Minibinder mutations against a DUF1330 domain-containing protein

The starting design was an 81-residue minibinder, modelled with two helices and adjoining loops against a largely helical face of a DUF1330 domain-containing protein from Gammaproteobacteria.

Target: MSKAYVLANVRVKDPARYKSSYQDHVGALVQKYHGTFLVRGGTKTDMENSFPYDRLIVIEFPSRQHAEDWYNDHDYQQLVTNAAPFIERTLVIIDGFTG

Starting design: NNDKYPIPTKTVRARADFIKQKFGEFQKGLKLSKDERKSLIRALKNQAKYIKRKLKAQKDKKLAKAYIEALEEFADFLAKQ

Structure prediction before any mutation:
């Protein structure tokens, strides 16, 4: 079973409301689906061009299905809707390299 | 690609119910700045687009369409504010 990765790129417009509506709660939901944060807003240096936003998140899941189940979890989507006014983001699920 | 993987019917129902409840809060006067409303509208439209891509894979297409409609009605309401 190949791993899968969530890559999210986020602009945080209101740090306090993002923290209270999303950041304080999302870790438990990632853990529920056996995900592991590999990158969580670490300092980045743009070596060539830039992502649209500053903050990067990488989450590793045991499979694409785990990542899909996490993304579609109703509690998770409530966090997304509640935080939406306070951020801009893109998010992708990427299959891990297997060969 | 990911449009082959259905969202469980129970999950779609819960999300539709939540969107309707959230919309109700804004109809009762919950306020956001103009910029915050634009961001929420974008998120609602992104979810609607995502569910539209998955529609063929959904077991309950009528429910999935109702969820899409709820998202779009909420986004339209916010856009008129």

The binder's N-terminal loop lay against target R64 and N72, and helix 1 ran along the target from N72 to N82. Helix 2 reached target K13, R17, P85 and E88 at one end and Y71, N72 and Q77 further along. All structures and effects here came from prediction, and none was confirmed by experiment. Each candidate carried mutations in the binder and was compared with the incumbent, the best design up to that point.

Candidate 1 was T9D/R42K. T9, in helix 1, had no steady target contact, and R42, in helix 2, formed a salt bridge with target E88. The pair was predicted to be a non-event for binding, and the incumbent stayed. D9 also stood clear of the target, while K42 kept the bridge, suggesting that either positive side chain could serve in this setting.

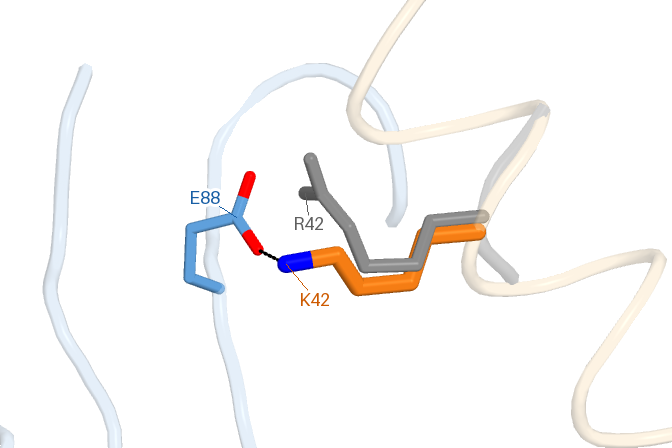
R42K beside target E88, with the old side chain gray, the new one orange and target residues blue. In every panel, a dashed line is a polar contact in that particular model; some don't hold up in repeat predictions, and the text doesn't count them.

Candidate 2 was S39V/K54A, both in helix 2. S39 hydrogen-bonded to target K13 and E88 and rested on P85, whereas K54 only grazed target E68. The modelled variant looked like a far worse binder than the incumbent and was dropped. No reliable pose emerged. Valine lacks serine's hydroxyl, so lost hydrogen bonds were a plausible cause, though K54A may have contributed.

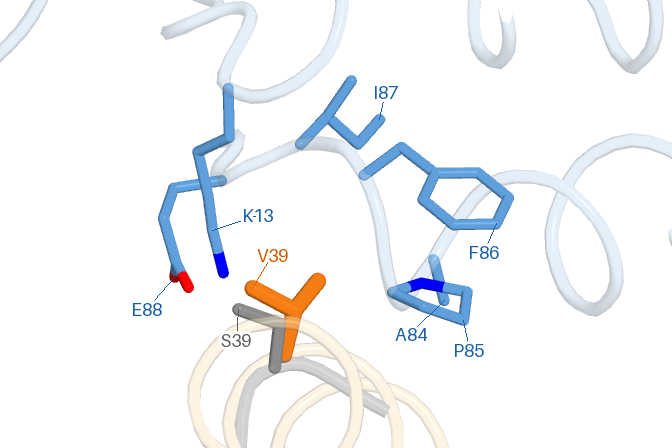
S39V laid onto the incumbent's pose, with target K13, P85 and E88.

Candidate 3 was A14L/L40P. A14, in helix 1, lay against target H74, and L40, in helix 2, brushed target T81, A84 and P85. With these mutations, the design became a much weaker predicted binder and was discarded. L14 still met H74 and P40 touched A84 and P85, but binder E36 and S39 lost their packing on P85. Proline may have distorted the helix, although the bulkier leucine could also have mattered.

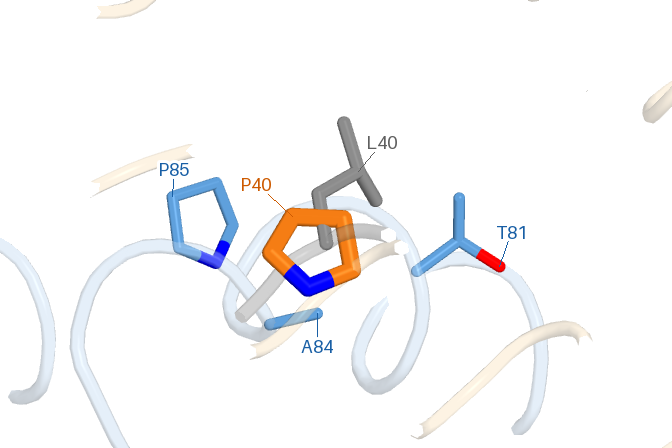
L40P with target T81, A84 and P85.

Candidate 4 was T11R/F23L, both in helix 1. T11 scarcely reached target N72 and H74, and F23 had no lasting target contact. Predicted binding rose, and this became the incumbent. R11 hydrogen-bonded to target Y33 and the backbone of D69 and packed against N72. Its greater reach probably helped, but an indirect effect of L23, which stayed off the target, could not be excluded.

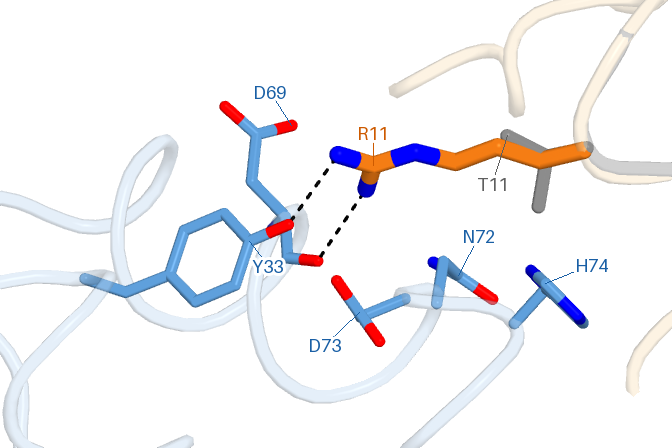
T11R with target Y33, D69 and N72.

Candidate 5 was R15N/R42K. R15, in helix 1, hydrogen-bonded to target N72 and lay against H74 and Q77, while R42 paired with target E88. The prediction was a large loss for binding, so neither was kept. The pose shifted: N15 bonded to H74, K42 left E88, and the salt bridges to target K13 and R17 disappeared. Since R42K had been tolerated in candidate 1, the short asparagine was the likelier cause.

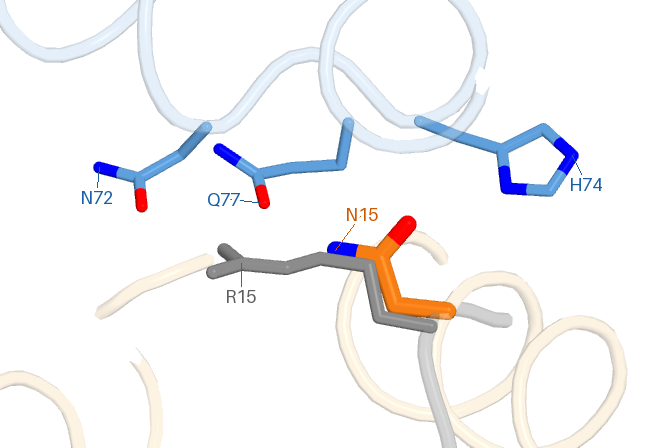
R15N with target N72, H74 and Q77.

Candidate 6 was F18W/E36Y. F18, in helix 1, packed against target Q78 and T81. E36, in helix 2, formed a salt bridge with target R17 and lay on P85 and F86, close to the like-charged D14. In prediction, the variant looked far weaker than the incumbent and was set aside. Its placement was uncertain. Tyrosine removed the charge facing R17, a possible explanation, though both mutations also added bulk.

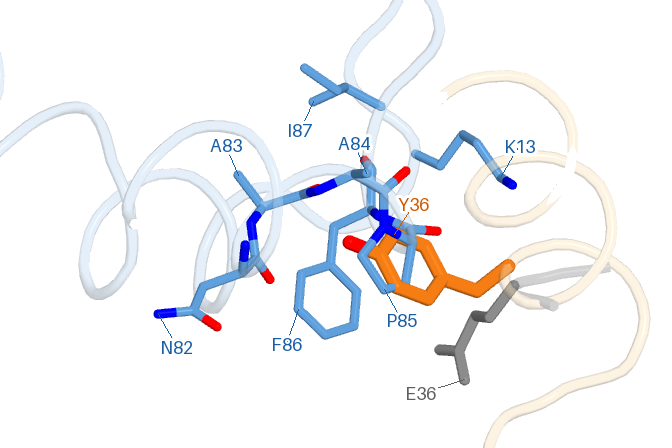
E36Y laid onto the incumbent's pose, with target K13, P85 and F86.

Candidate 7 was L32F/E36I. L32, in the loop between the helices, rested on target P85, next to the E36 bridge to target R17. Once both were introduced, the design was expected to bind much more weakly, and it was rejected. No dependable complex was modelled. Isoleucine could not have paired with R17, and phenylalanine may have crowded P85.

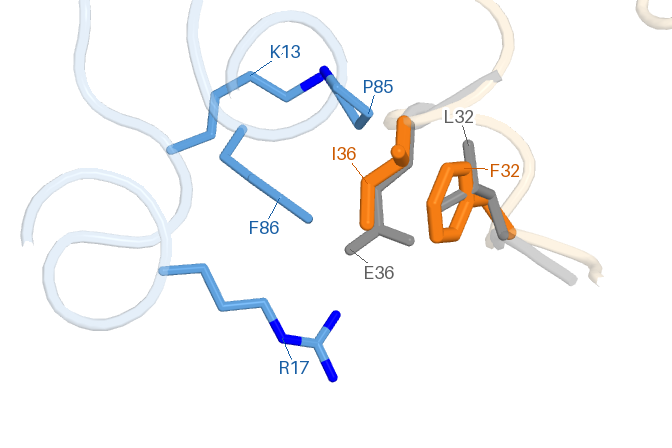
L32F/E36I laid onto the incumbent's pose, with target K13, R17, P85 and F86.

Candidate 8 was D35S/E36D. D35, in helix 2, held target K13 through a salt bridge and a backbone hydrogen bond, and E36 paired with target R17. Computed binding dropped sharply, and the incumbent stayed. The binder found no convincing position. Serine removed one charge and aspartate shortened the reach of the other, possibly undermining both bridges.

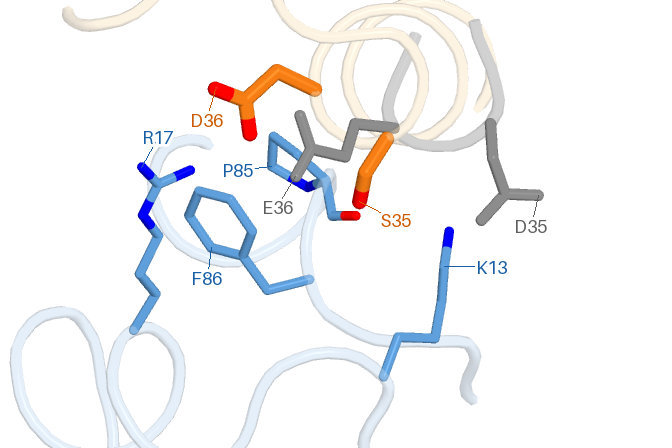
D35S/E36D laid onto the incumbent's pose, with target K13, R17, P85 and F86.

Candidate 9 was N2Q/R15Q. N2, in the N-terminal loop, skimmed target R64 and E68, and R15 bonded to target N72 while lying on H74 and Q77. The pair was a predicted gain for binding and was carried forward. Q2 hydrogen-bonded to R64, and Q15 bonded to H74 while retaining the packing on H74 and Q77. Glutamine may have fitted position 15 by being longer than asparagine yet smaller than arginine, although Q2 could share the credit.

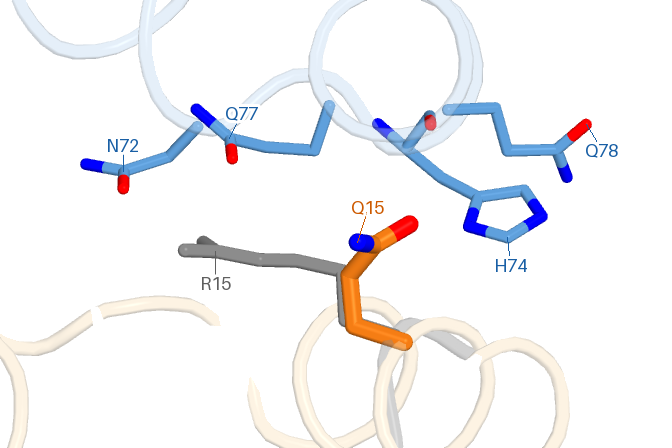
R15Q with target N72, H74, Q77 and Q78.

Candidate 10 was R11K/A14M. R11 bonded to target Y33 and the D69 backbone and packed on N72 and D73, while A14 sat against target H74. The variant looked like a much poorer binder in the model and was not kept. No pose could be trusted. Lysine offers fewer hydrogen-bonding options than arginine, and methionine may have been too large beside H74, but the two effects were not separated.

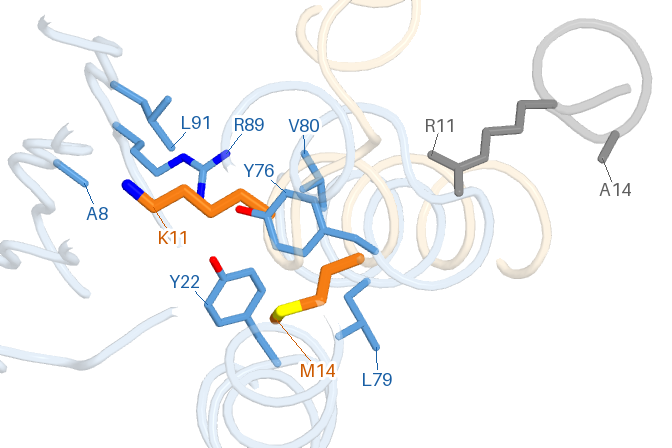
R11K/A14M laid onto the incumbent's pose, with target residues including Y22, Y76, L79 and V80.

Candidate 11 was Y5R/Q47R. Y5, in the N-terminal loop, now made only glancing contact with target Q65 and E68, and Q47, in helix 2, hydrogen-bonded to target Y71. With both arginines, the design became a tighter predicted binder and replaced the incumbent. R5 packed on Q65 and formed a salt bridge with E68, which binder K54 gave up. R47 hydrogen-bonded to target N72 and Q77. Long, positive side chains apparently suited this acidic and amide-rich surface, though neither was tested alone.

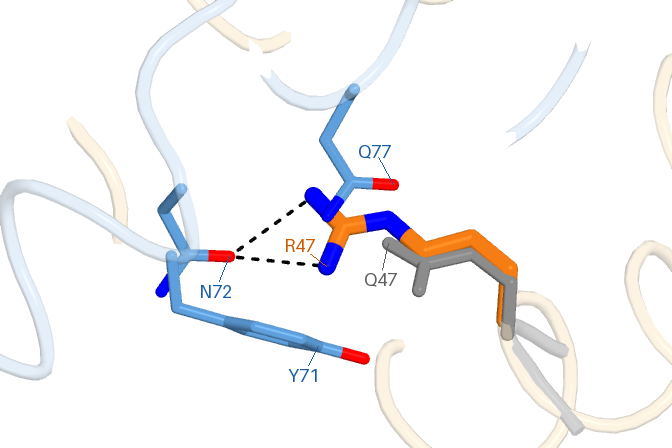
Q47R with target Y71, N72 and Q77.

Candidate 12 was R11M/F18W. R11 contacted target Y33, D69, N72 and D73, and F18 covered target Q78 and T81. Predicted binding stayed about level, and the incumbent remained. M11 lost the hydrogen bonds and touched only D73, while W18 extended its packing to target N82. A loss and a gain may have cancelled, or both positions were tolerant. Either reading pointed to E36Y as the likelier problem in candidate 6.

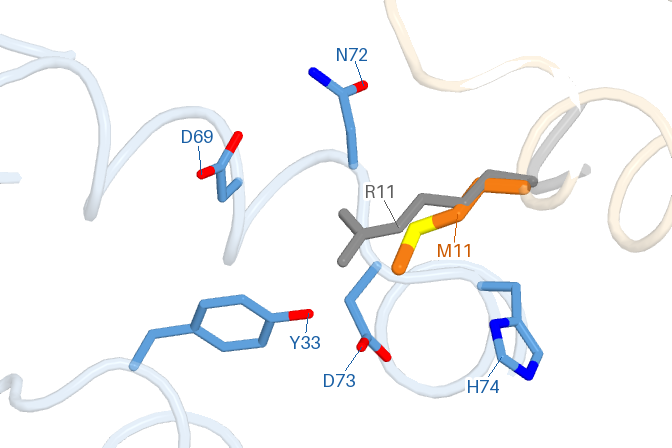
R11M with target Y33, D69, N72 and D73.

Candidate 13 was I7A/R42L. I7, in the N-terminal loop, packed against target N72, and R42 bridged to target E88. The model indicated a heavy loss for binding, and both were discarded. The complex had no well-defined arrangement. Alanine offered less packing surface and leucine no charge, so the binder may have lost its hold at two distant points.

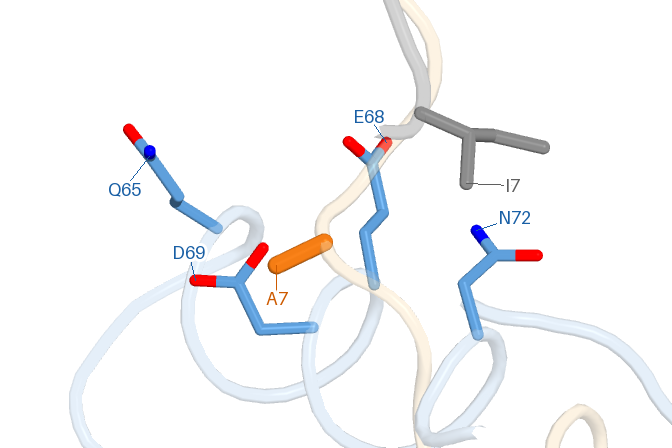
I7A laid onto the incumbent's pose, with target Q65, E68, D69 and N72.

Candidate 14 was F18H/E36W. F18 lay on target Q78 and T81, and E36 met target R17, P85 and F86. The predicted variant looked far worse than the incumbent and was dropped. It took a different pose, with H18 bonding to T81 and W36 lying against target A84, I87, E88 and R89. These new contacts apparently did not make up for the original arrangement, including the R17 bridge.

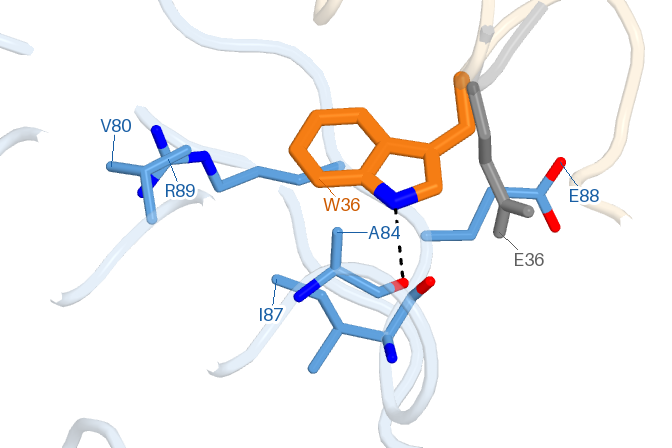
E36W with the old binder laid onto the new pose, showing target A84, I87, E88 and R89.

Candidate 15 was A14G/S39P. A14 touched target H74, and S39 bonded to target K13 and E88. Once these were introduced, the design became a much weaker binder in prediction and was rejected. The pose moved, neither new residue held a target contact, and links to target K13 and N82 were lost. Both glycine and proline tend to destabilize helices, and proline, like valine earlier, lacked the serine hydroxyl.

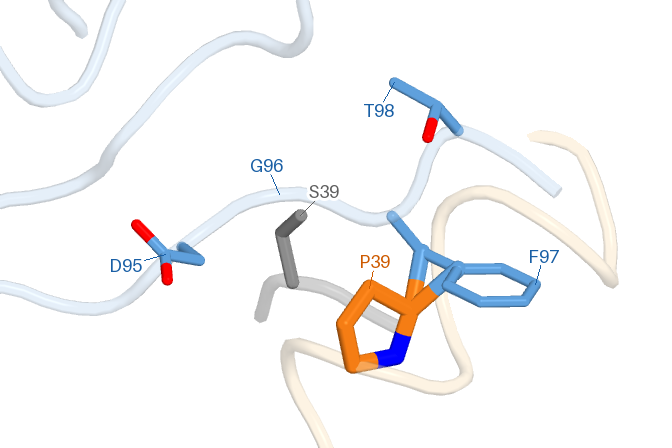
S39P with the old binder laid onto the new pose, showing target D95, G96, F97 and T98.

Candidate 16 was K22H/E36Q. K22, in helix 1, hydrogen-bonded to target N82, and E36 paired with target R17. Modelled binding fell steeply, and the incumbent stayed. No credible pose was found. Glutamine kept glutamate's length without its charge, consistent with a need for the salt bridge, though histidine may also have fallen short of N82.

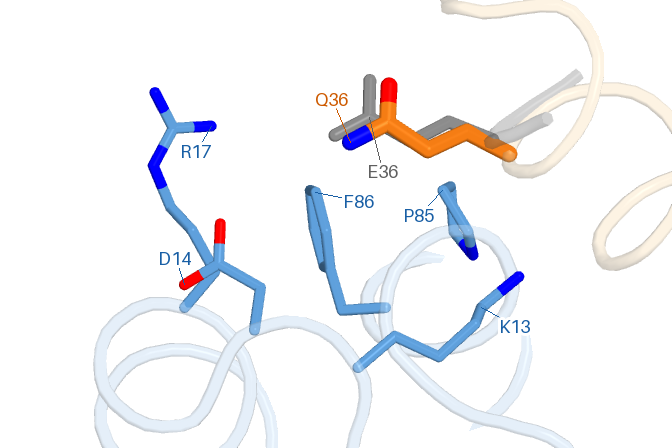
E36Q with target K13, D14, R17, P85 and F86.

Candidate 17 was Q2E/Q15R. In the incumbent, Q2 only grazed target R64 and E68, while Q15 bonded to the backbone of target N72 and packed on H74 and Q77. The pair was computed to be a large loss for binding and was not adopted. E2 sat near the like-charged E68. R15 bonded to target T81 and the Q77 backbone instead of N72, and binder R11 lost its packing on target D73. Charge repulsion and the bulkier arginine were both plausible causes.

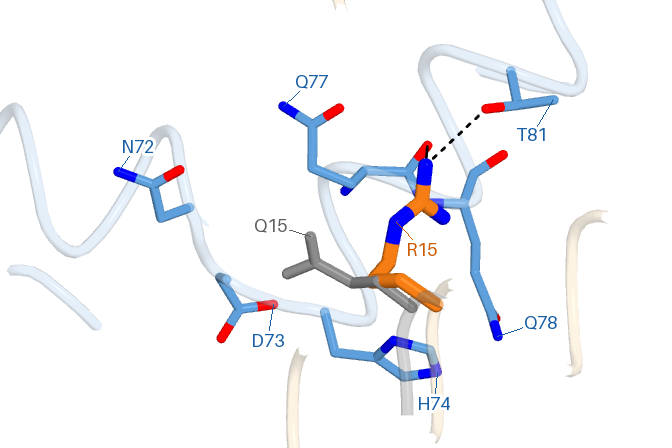
Q15R with target N72, D73, H74, Q77 and T81.

Candidate 18 was R5Q/Q15R. R5 packed on target Q65 and bridged to E68, and Q15 bonded to the backbone of target N72. The variant looked like a far weaker predicted binder than the incumbent and was set aside. Q5 lost the bridge, and R15 packed without hydrogen bonding. Binder R11, R47 and Y50 each lost a contact as well, suggesting that arginine at 15 disturbed its neighbours in this background, although the missing bridge may also have counted.

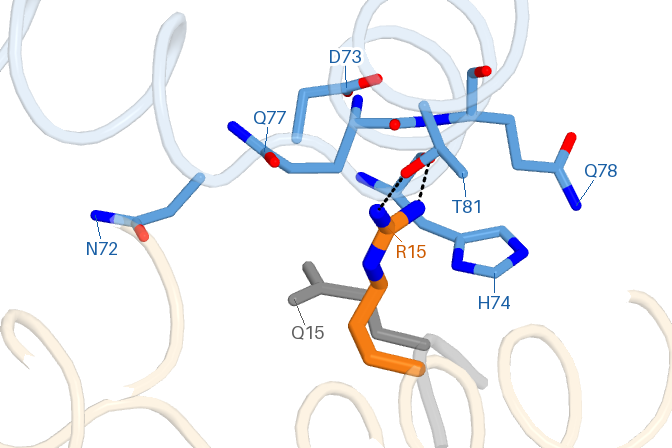
Q15R with target N72, H74, Q77 and Q78.

Candidate 19 was I7Q/Y50T. I7 rested on target N72, and Y50, in helix 2, packed on target Y71 and N72 and hydrogen-bonded to N72. With these mutations, the design was expected to bind far more weakly, and the incumbent stayed. The model gave no reliable placement. A polar residue at 7 and a much smaller one at 50 probably disrupted the packing around N72.

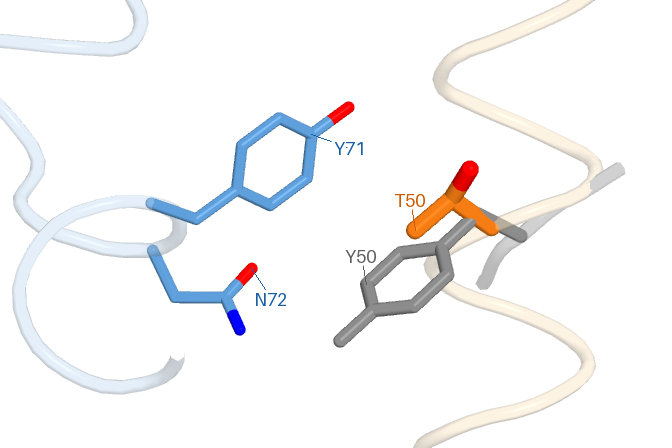
Y50T laid onto the incumbent's pose, with target Y71 and N72.

The best design overall was candidate 11, carrying N2Q/Y5R/T11R/R15Q/F23L/Q47R. It was predicted to bind far better than the starting design, with a confidently modelled interface.

Final design: NQDKRPIPTKRVRAQADFIKQKLGEFQKGLKLSKDERKSLIRALKNRAKYIKRKLKAQKDKKLAKAYIEALEEFADFLAKQ

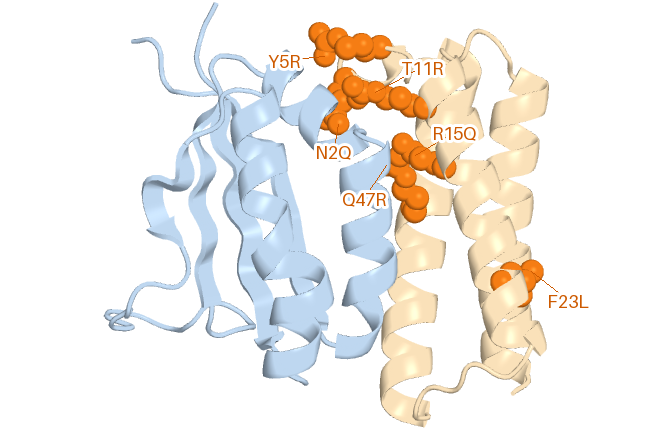
The whole final complex, with the target pale blue, the binder pale orange and side chains that differ from the start as orange spheres.

The predictions favored a binder that held two target patches, though paired mutations left each residue's share uncertain. Around target K13, R17, P85 and E88, they favored binder L32 for packing, acidic D35 and E36, the small hydroxyl of S39, and a positive residue at 42. Around target E68 to Q77, they favored arginines at binder 5 and 47, hydrophobic I7, small A14, neutral Q15 and aromatic Y50. R11 added hydrogen bonds, although methionine was tolerated alongside W18. Between the patches, a large aromatic at binder 18 covered target Q78 and T81, and K22 reached target N82. The changes to avoid, as predicted, were any of the tested replacements of E36, loss of the S39 hydroxyl, proline or glycine in the contacting helices, added bulk at 14, asparagine or a return to arginine at 15, and an acidic residue facing target E68.